Student: The site on this target features a tryptophan, whose broad ring can pack against side chains and whose NH can donate a hydrogen bond. The protein is a C-type lysozyme inhibitor domain-containing protein from Metallibacterium scheffleri, possibly just one domain of it, and the binder is a nanobody.

Target sequence: MRVDWADNRCAAQTGVGTAKFIWQVAQPVKGSTELYVRSPPGPQTLFAAGGQQGSAVTGAWVQAGQEFTLRTHDGRELAIVRMRYTPCQ

Starting nanobody: EVQLVESGGGVVQPGGSLRLSCAASGSISYINVAAWYRQAPGKQRELVALIDDGGGISSADSVKGRFTISRVNAKDTVYLQMNSLRPEDTALYYCYMMKHSGWGPQPYWGQGTLVTVSS

Co-folded model of the target and the binder:
Amino acid sequence: MRVDWADNRCAAQTGVGTAKFIWQVAQPVKGSTELYVRSPPGPQTLFAAGGQQGSAVTGAWVQAGQEFTLRTHDGRELAIVRMRYTPCQ
Amino acid sequence: EVQLVESGGGVVQPGGSLRLSCAASGSISYINVAAWYRQAPGKQRELVALIDDGGGISSADSVKGRFTISRVNAKDTVYLQMNSLRPEDTALYYCYMMKHSGWGPQPYWGQGTLVTVSS
Repeated sequence: MRVDWADNRCAAQTGVGTAKFIWQVAQPVKGSTELYVRSPPGPQTLFAAGGQQGSAVTGAWVQAGQEFTLRTHDGRELAIVRMRYTPCQ
Repeated sequence: EVQLVESGGGVVQPGGSLRLSCAASGSISYINVAAWYRQAPGKQRELVALIDDGGGISSADSVKGRFTISRVNAKDTVYLQMNSLRPEDTALYYCYMMKHSGWGPQPYWGQGTLVTVSS
């Protein structure tokens, strides 16, 4: 699973932003792949789904430290990403 | 407080059809994701189908070709057309909606509507 800030957010910015997710699962998937977000230690919230591959754009609520989990429909975790700000140039 | 209300569940014979509906009791505005989950007794809850605000659809393999999710954006209403029903489709079907808000993704859940497929 790959994630990018949709607005090129960098470390000098501490507000909220929009992120773009793209994923493709190497192993065959029977059913959905589901993308969840949480602000630890809070609960997970589903905001996107796909199959063998997928993509999603968030709303303008993403912050560094939020945790994004890609799961199969039977609950197997495929990937976990914690959002970070990109260093400014 | 906004609640999701499901309707259209019931008892149907194998091979039959049902159309589930889900509507919000108030205005949610800007539903970004709508979905149907189901849970059969003794099984884990599973995502059946999801539709996003761009019209993108995802479905479980077990229902592809038989179930169709749709939405009416102006009414915050979501449908699940269920065709060629099988006994294994028997479950409690839950509506789910999510909107992006300034406070993060905000989920809404329905109470569920029972679908029973039996001879």

How do they meet?

Tutor: Every structure and outcome here is a computed prediction, untested by experiment. Numbering runs sequentially along each chain, without an antibody scheme. The tryptophan is the target's W61, contacted by the binder's CDR3 loop. Nearby, the target's strand from T45 to A49 meets CDR3, CDR2 and framework residues. Swaps are always in the binder, and each candidate is made from and compared with the running best, initially the starting nanobody.

Student: What happens with M98→G and S101→L, both in CDR3?

Tutor: The predicted effect is neutral. Glycine gives up methionine's packing against target F47 and only grazes T45, while leucine turns a faint touch on target W61 into real packing. The pose shifts, bringing binder V33 onto target F47. Gains and losses may cancel, and neither swap is kept.

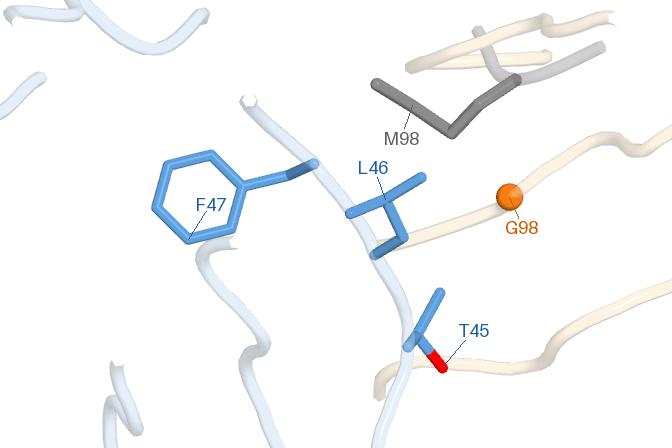
M98→G beside target T45, L46 and F47, with the old side chain gray, the new one orange and the target's residues blue. These views use one predicted model apiece and draw its polar contacts as dashes; the description keeps to bonds found in a majority of the models.

Student: And V33→P, in CDR1?

Tutor: Its predicted effect is negative. Valine only brushes target F47, yet with proline no reliable pose emerges. So slight a contact hardly explains that; proline may distort the loop by restricting its backbone.

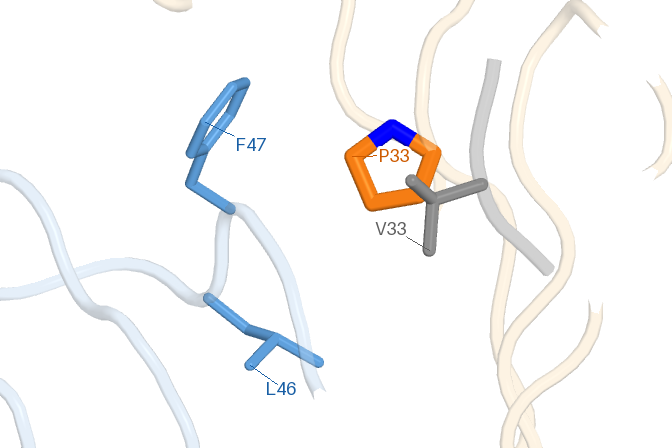
V33→P near target L46 and F47.

Student: What about H100→Y, in CDR3?

Tutor: That is negative too. Histidine lies against target T58, G59 and W61, hydrogen bonding to W61 and the G59 backbone. Tyrosine leaves the binder's placement uncertain, perhaps because its longer ring does not fit there.

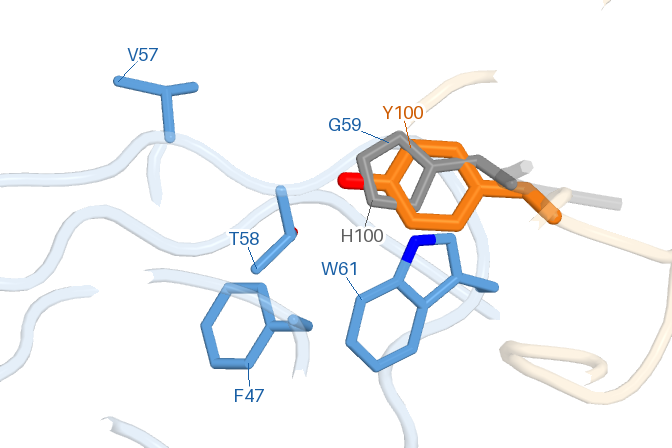
H100→Y with target F47, V57, T58, G59 and W61.

Student: Suppose V33→I comes with S58→E, in CDR2.

Tutor: The prediction is essentially unchanged. Isoleucine reaches far enough to pack against target F47. Glutamate lies along target A49 and G50 but loses serine's hydrogen bond to the A49 backbone. It looks like an even trade, and the starting nanobody remains the running best.

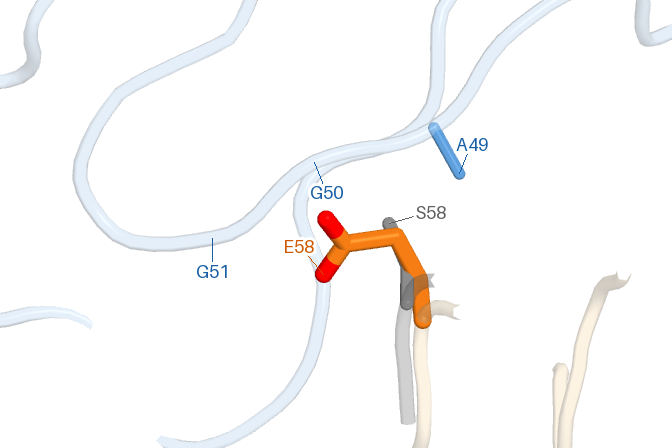
S58→E beside target A49, G50 and G51.

Student: How does P105→L, in CDR3, fare?

Tutor: The predicted effect is large and positive. Proline contacts target V37, T45 and W61; leucine keeps V37 and W61, and the pose shifts. Binder V33 now packs against target F47, binder L50 against target A48, and binder L47 moves from target E34 to S32. Leucine's greasy side chain and freer backbone may let the whole face settle better. This becomes the running best.

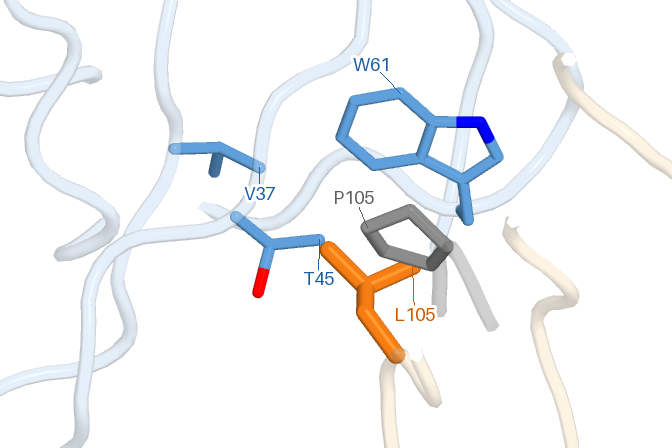
P105→L with target V37, T45 and W61.

Student: What does H100→I do on that background?

Tutor: Its effect is neutral. In this pose histidine simply packs against target W61, and isoleucine does likewise, so the polar ring seems dispensable. Binder W103 gains contacts with target S39 and P40, but others slip, including binder L50 on target A49. The swap is not kept.

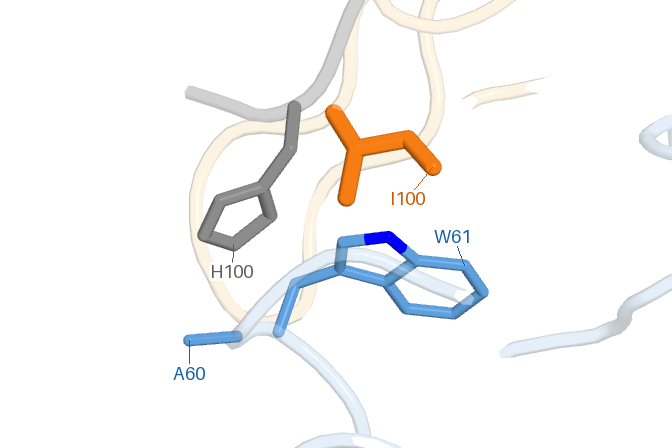
H100→I beside target A60 and W61.

Student: And N32→I, in CDR1?

Tutor: A strongly negative effect is predicted. Asparagine scarcely touches target W61, whereas isoleucine packs against it. However, binder D53 loses contact with target G59, and binder G54 loses its backbone hydrogen bond with target V57. The added contact seems to come at CDR2's expense.

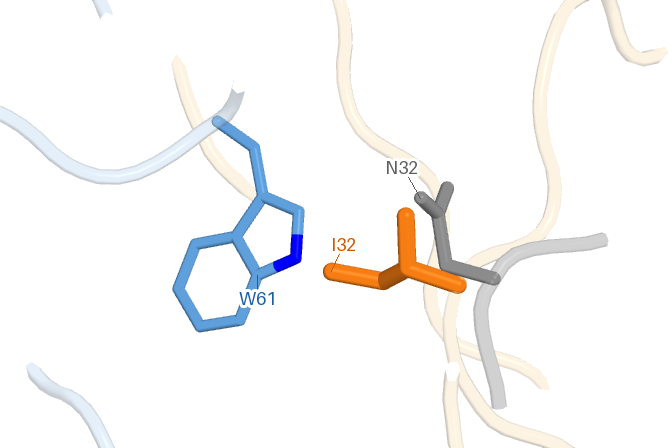
N32→I next to target W61.

Student: What if S58→Y is paired with H100→I?

Tutor: The pair has a positive predicted effect. Serine contacts target A49 and hydrogen bonds to the G50 backbone; tyrosine instead spreads across S32, A49 and G50, small residues that a flat ring can cover well. Isoleucine still packs against target W61, and the backbones of binder G102 and W103 gain hydrogen bonds to target Q66 and S39, respectively. Since H100→I alone is neutral, tyrosine probably supplies the benefit, though the two may cooperate. Both join L105 in the new running best.

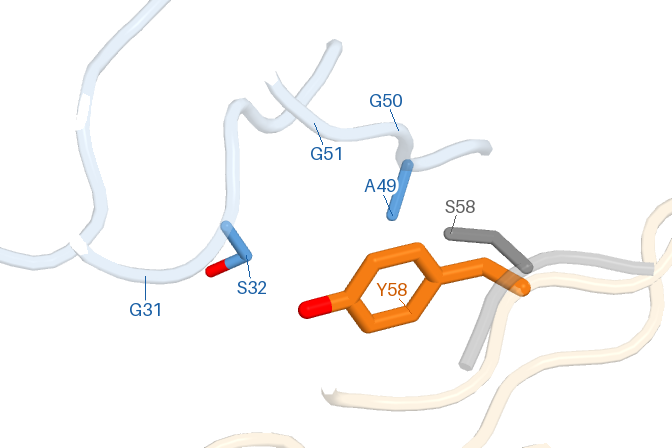
S58→Y with target G31, S32, A49, G50 and G51.

Student: How about D53→H, in CDR2?

Tutor: The effect comes out negative. Aspartate now hydrogen bonds to target W61 and the G59 backbone, while histidine merely rests on G59. A short carboxylate is well suited to accepting bonds from NH groups, which probably explains its advantage.

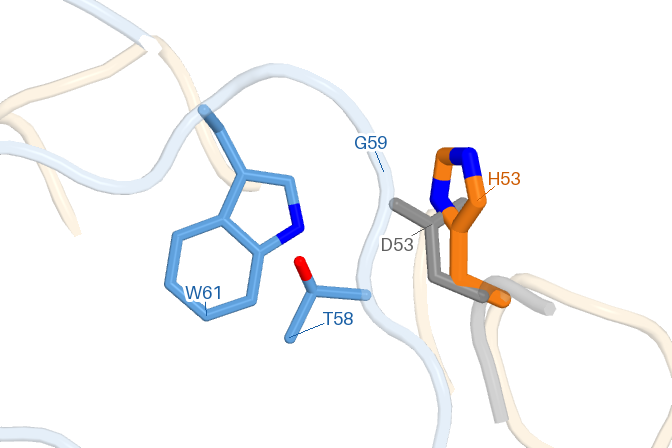
D53→H near target T58, G59 and W61.

Student: What comes of Y96→D with I100→G, both in CDR3?

Tutor: Together they are strongly negative. Tyrosine packs against target L46 and hydrogen bonds to its backbone, and isoleucine covers target W61. With both replaced, the prediction finds no dependable pose. Putting a charge beside leucine and uncovering the tryptophan could each hurt, but their shares cannot be separated.

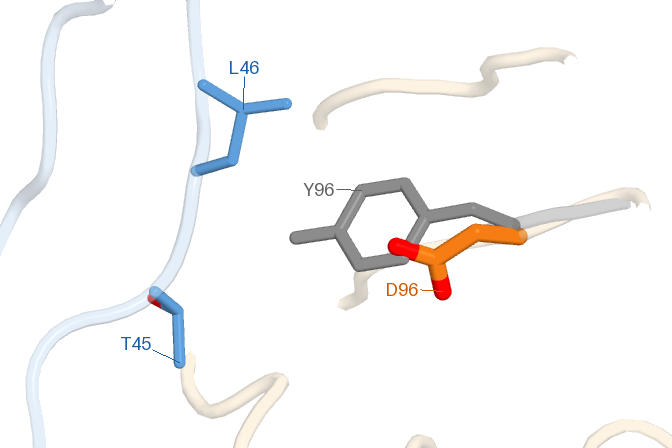
Y96→D laid onto the earlier design's pose, with target T45 and L46.

Student: And N32→E?

Tutor: The predicted effect is negative, by a wide margin. Like isoleucine, glutamate packs against target W61, which asparagine only skims. Meanwhile binder G102 loses its hydrogen bond to target Q66, and binder W103 lets go of target P40. A larger residue here, whether greasy or charged, seems to unsettle the neighbouring loops.

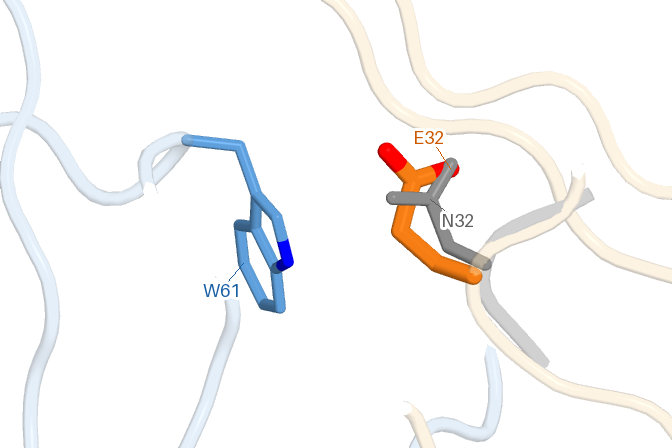
N32→E next to target W61.

Student: Does Y96→W change anything?

Tutor: Overall it is neutral. Tryptophan keeps the packing against target L46 without tyrosine's backbone hydrogen bond, and binder Y37 loses its own contact with that leucine. Aromatic coverage may matter more than the bond, or the larger ring may compensate. Tyrosine stays.

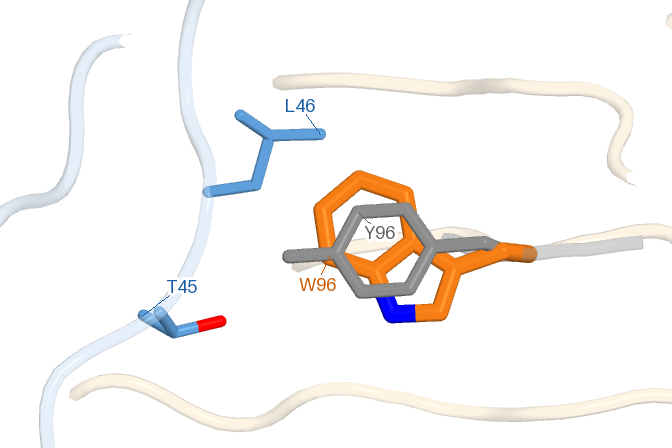
Y96→W beside target T45 and L46.

Student: What about N32→E together with L105→P?

Tutor: That combination has a negative effect. Glutamate packs against and hydrogen bonds to target W61, while binder D53 loses its bonds to target W61 and G59, suggesting the two acids compete. Leucine in the running best spans target V37, R38 and S39; proline reaches V37 and T45. The contacts do not explain why the pair does less harm than N32→E alone.

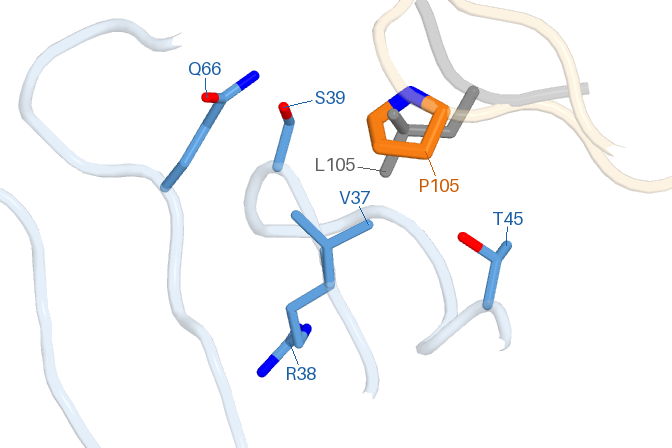
L105→P with target V37, R38, S39, T45 and Q66.

Student: And Y58→F?

Tutor: No real change is predicted. Phenylalanine covers target S32, A49 and G50 just as tyrosine does, suggesting that the ring does the work and the hydroxyl adds little. The running best keeps tyrosine.

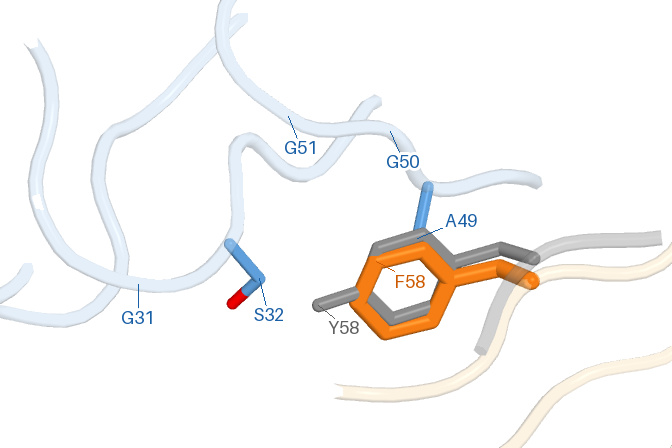
Y58→F with target G31, S32, A49, G50 and G51.

Student: What does P107→T do, in CDR3?

Tutor: It comes out neutral. Threonine packs against target T45 as proline does, although binder M98 loses contact with that residue. Either compact side chain appears adequate, and proline stays.

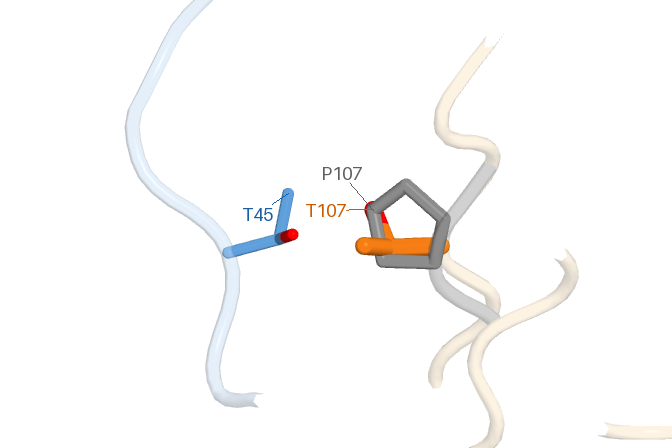
P107→T beside target T45.

Student: Suppose N32→E is combined with K99→A, in CDR3.

Tutor: The predicted effect is large and negative. Glutamate hydrogen bonds to target W61 and the G59 backbone, and binder D53 loses exactly those bonds. Neither lysine nor alanine at 99 makes a lasting target contact. N32→E alone is similarly damaging, so it could account for the result, while alanine's own effect is unknown.

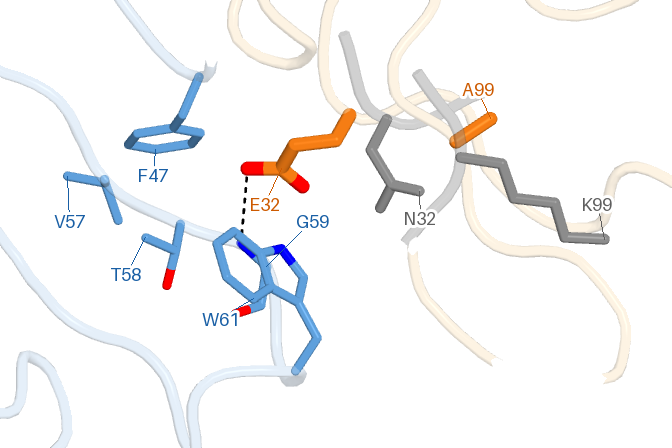
N32→E and K99→A with target F47, V57, T58, G59 and W61.

Student: How do V33→P and L105→P fare together?

Tutor: Their effect is negative. At 33, proline keeps valine's packing against target F47. At 105, it trades target R38 and S39 for T45, and the backbone hydrogen bonds from binder G102 and W103 to target Q66 and S39 disappear. The visible losses are in CDR3, but either proline could contribute.

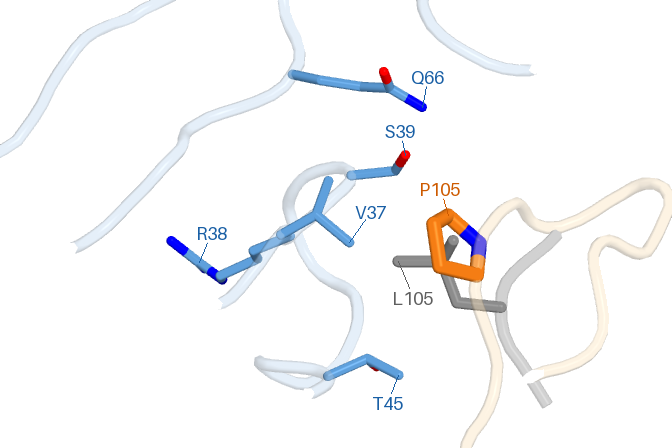
L105→P with target V37, R38, S39, T45 and Q66.

Student: And D53→K with L105→P?

Tutor: Here the prediction is strongly negative. Lysine cannot accept aspartate's hydrogen bonds from target G59 and W61, and finds no stable contact. Proline again gives up target R38 and S39, and the same CDR3 backbone bonds vanish. Both swaps plausibly hurt, in unknown proportions.

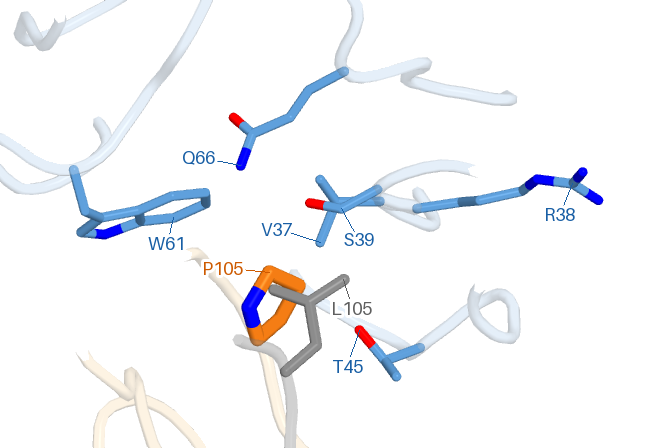
L105→P with target V37, R38, S39, T45, W61 and Q66.

Student: What happens with L105→R?

Tutor: A large negative effect is predicted. Leucine nestles against target V37, R38 and S39, whereas arginine yields no trustworthy pose. A long, charged side chain probably suits this spot poorly, beside a valine and close to the target's own arginine.

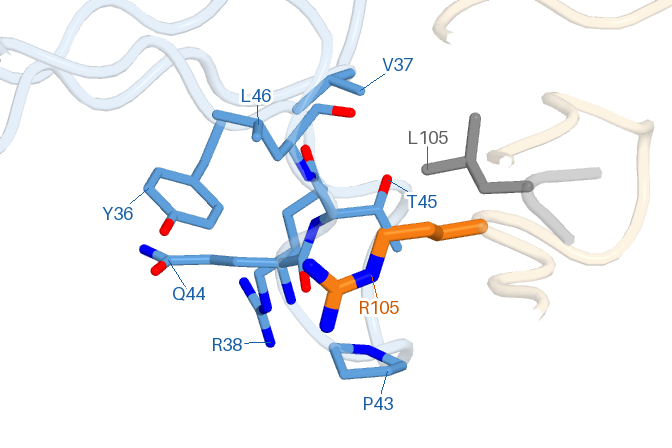
L105→R laid onto the earlier design's pose, with target Y36, V37, R38, P43, Q44, T45 and L46.

Student: Which design is best overall?

Tutor: The one carrying P105→L, S58→Y and H100→I. Its predicted improvement over the start is large, and its interface is modelled with confidence.

Final nanobody: EVQLVESGGGVVQPGGSLRLSCAASGSISYINVAAWYRQAPGKQRELVALIDDGGGIYSADSVKGRFTISRVNAKDTVYLQMNSLRPEDTALYYCYMMKISGWGLQPYWGQGTLVTVSS

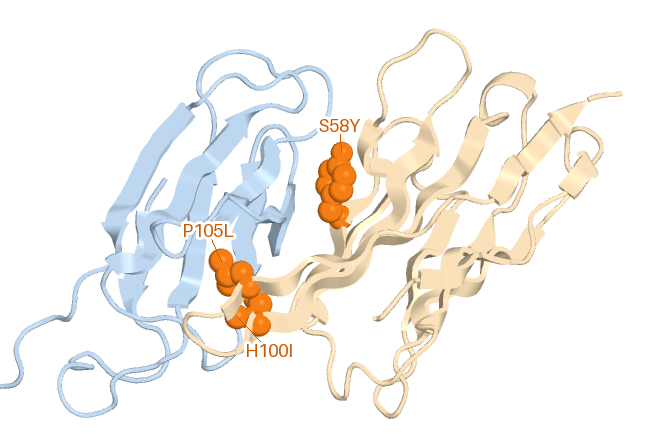
The whole final complex, with the target pale blue, the binder pale orange and the side chains that differ from the start as orange spheres.

Student: So what does this target want from a binder?

Tutor: The predictions favor leucine at binder 105, against target V37, R38 and S39, and an aromatic ring at binder 58, over target S32, A49 and G50. They favor aspartate at binder 53 to accept hydrogen bonds from target G59 and W61, with isoleucine or histidine at binder 100 packing against that tryptophan. Target L46 suits tyrosine or tryptophan at binder 96, and target T45 accepts proline or threonine at binder 107. Binder V33 and M98 cover target F47, while binder G102 and W103 hold the region around target S39 and Q66, though those last two positions are never varied.

The predictions disfavor proline or arginine at binder 105, histidine or lysine at 53, and stripping 96 and 100 together. In the starting pose, they also disfavor proline at 33 and tyrosine at 100. Binder 32 is best left as asparagine, since both replacements add contact with target W61 while costing hydrogen bonds elsewhere.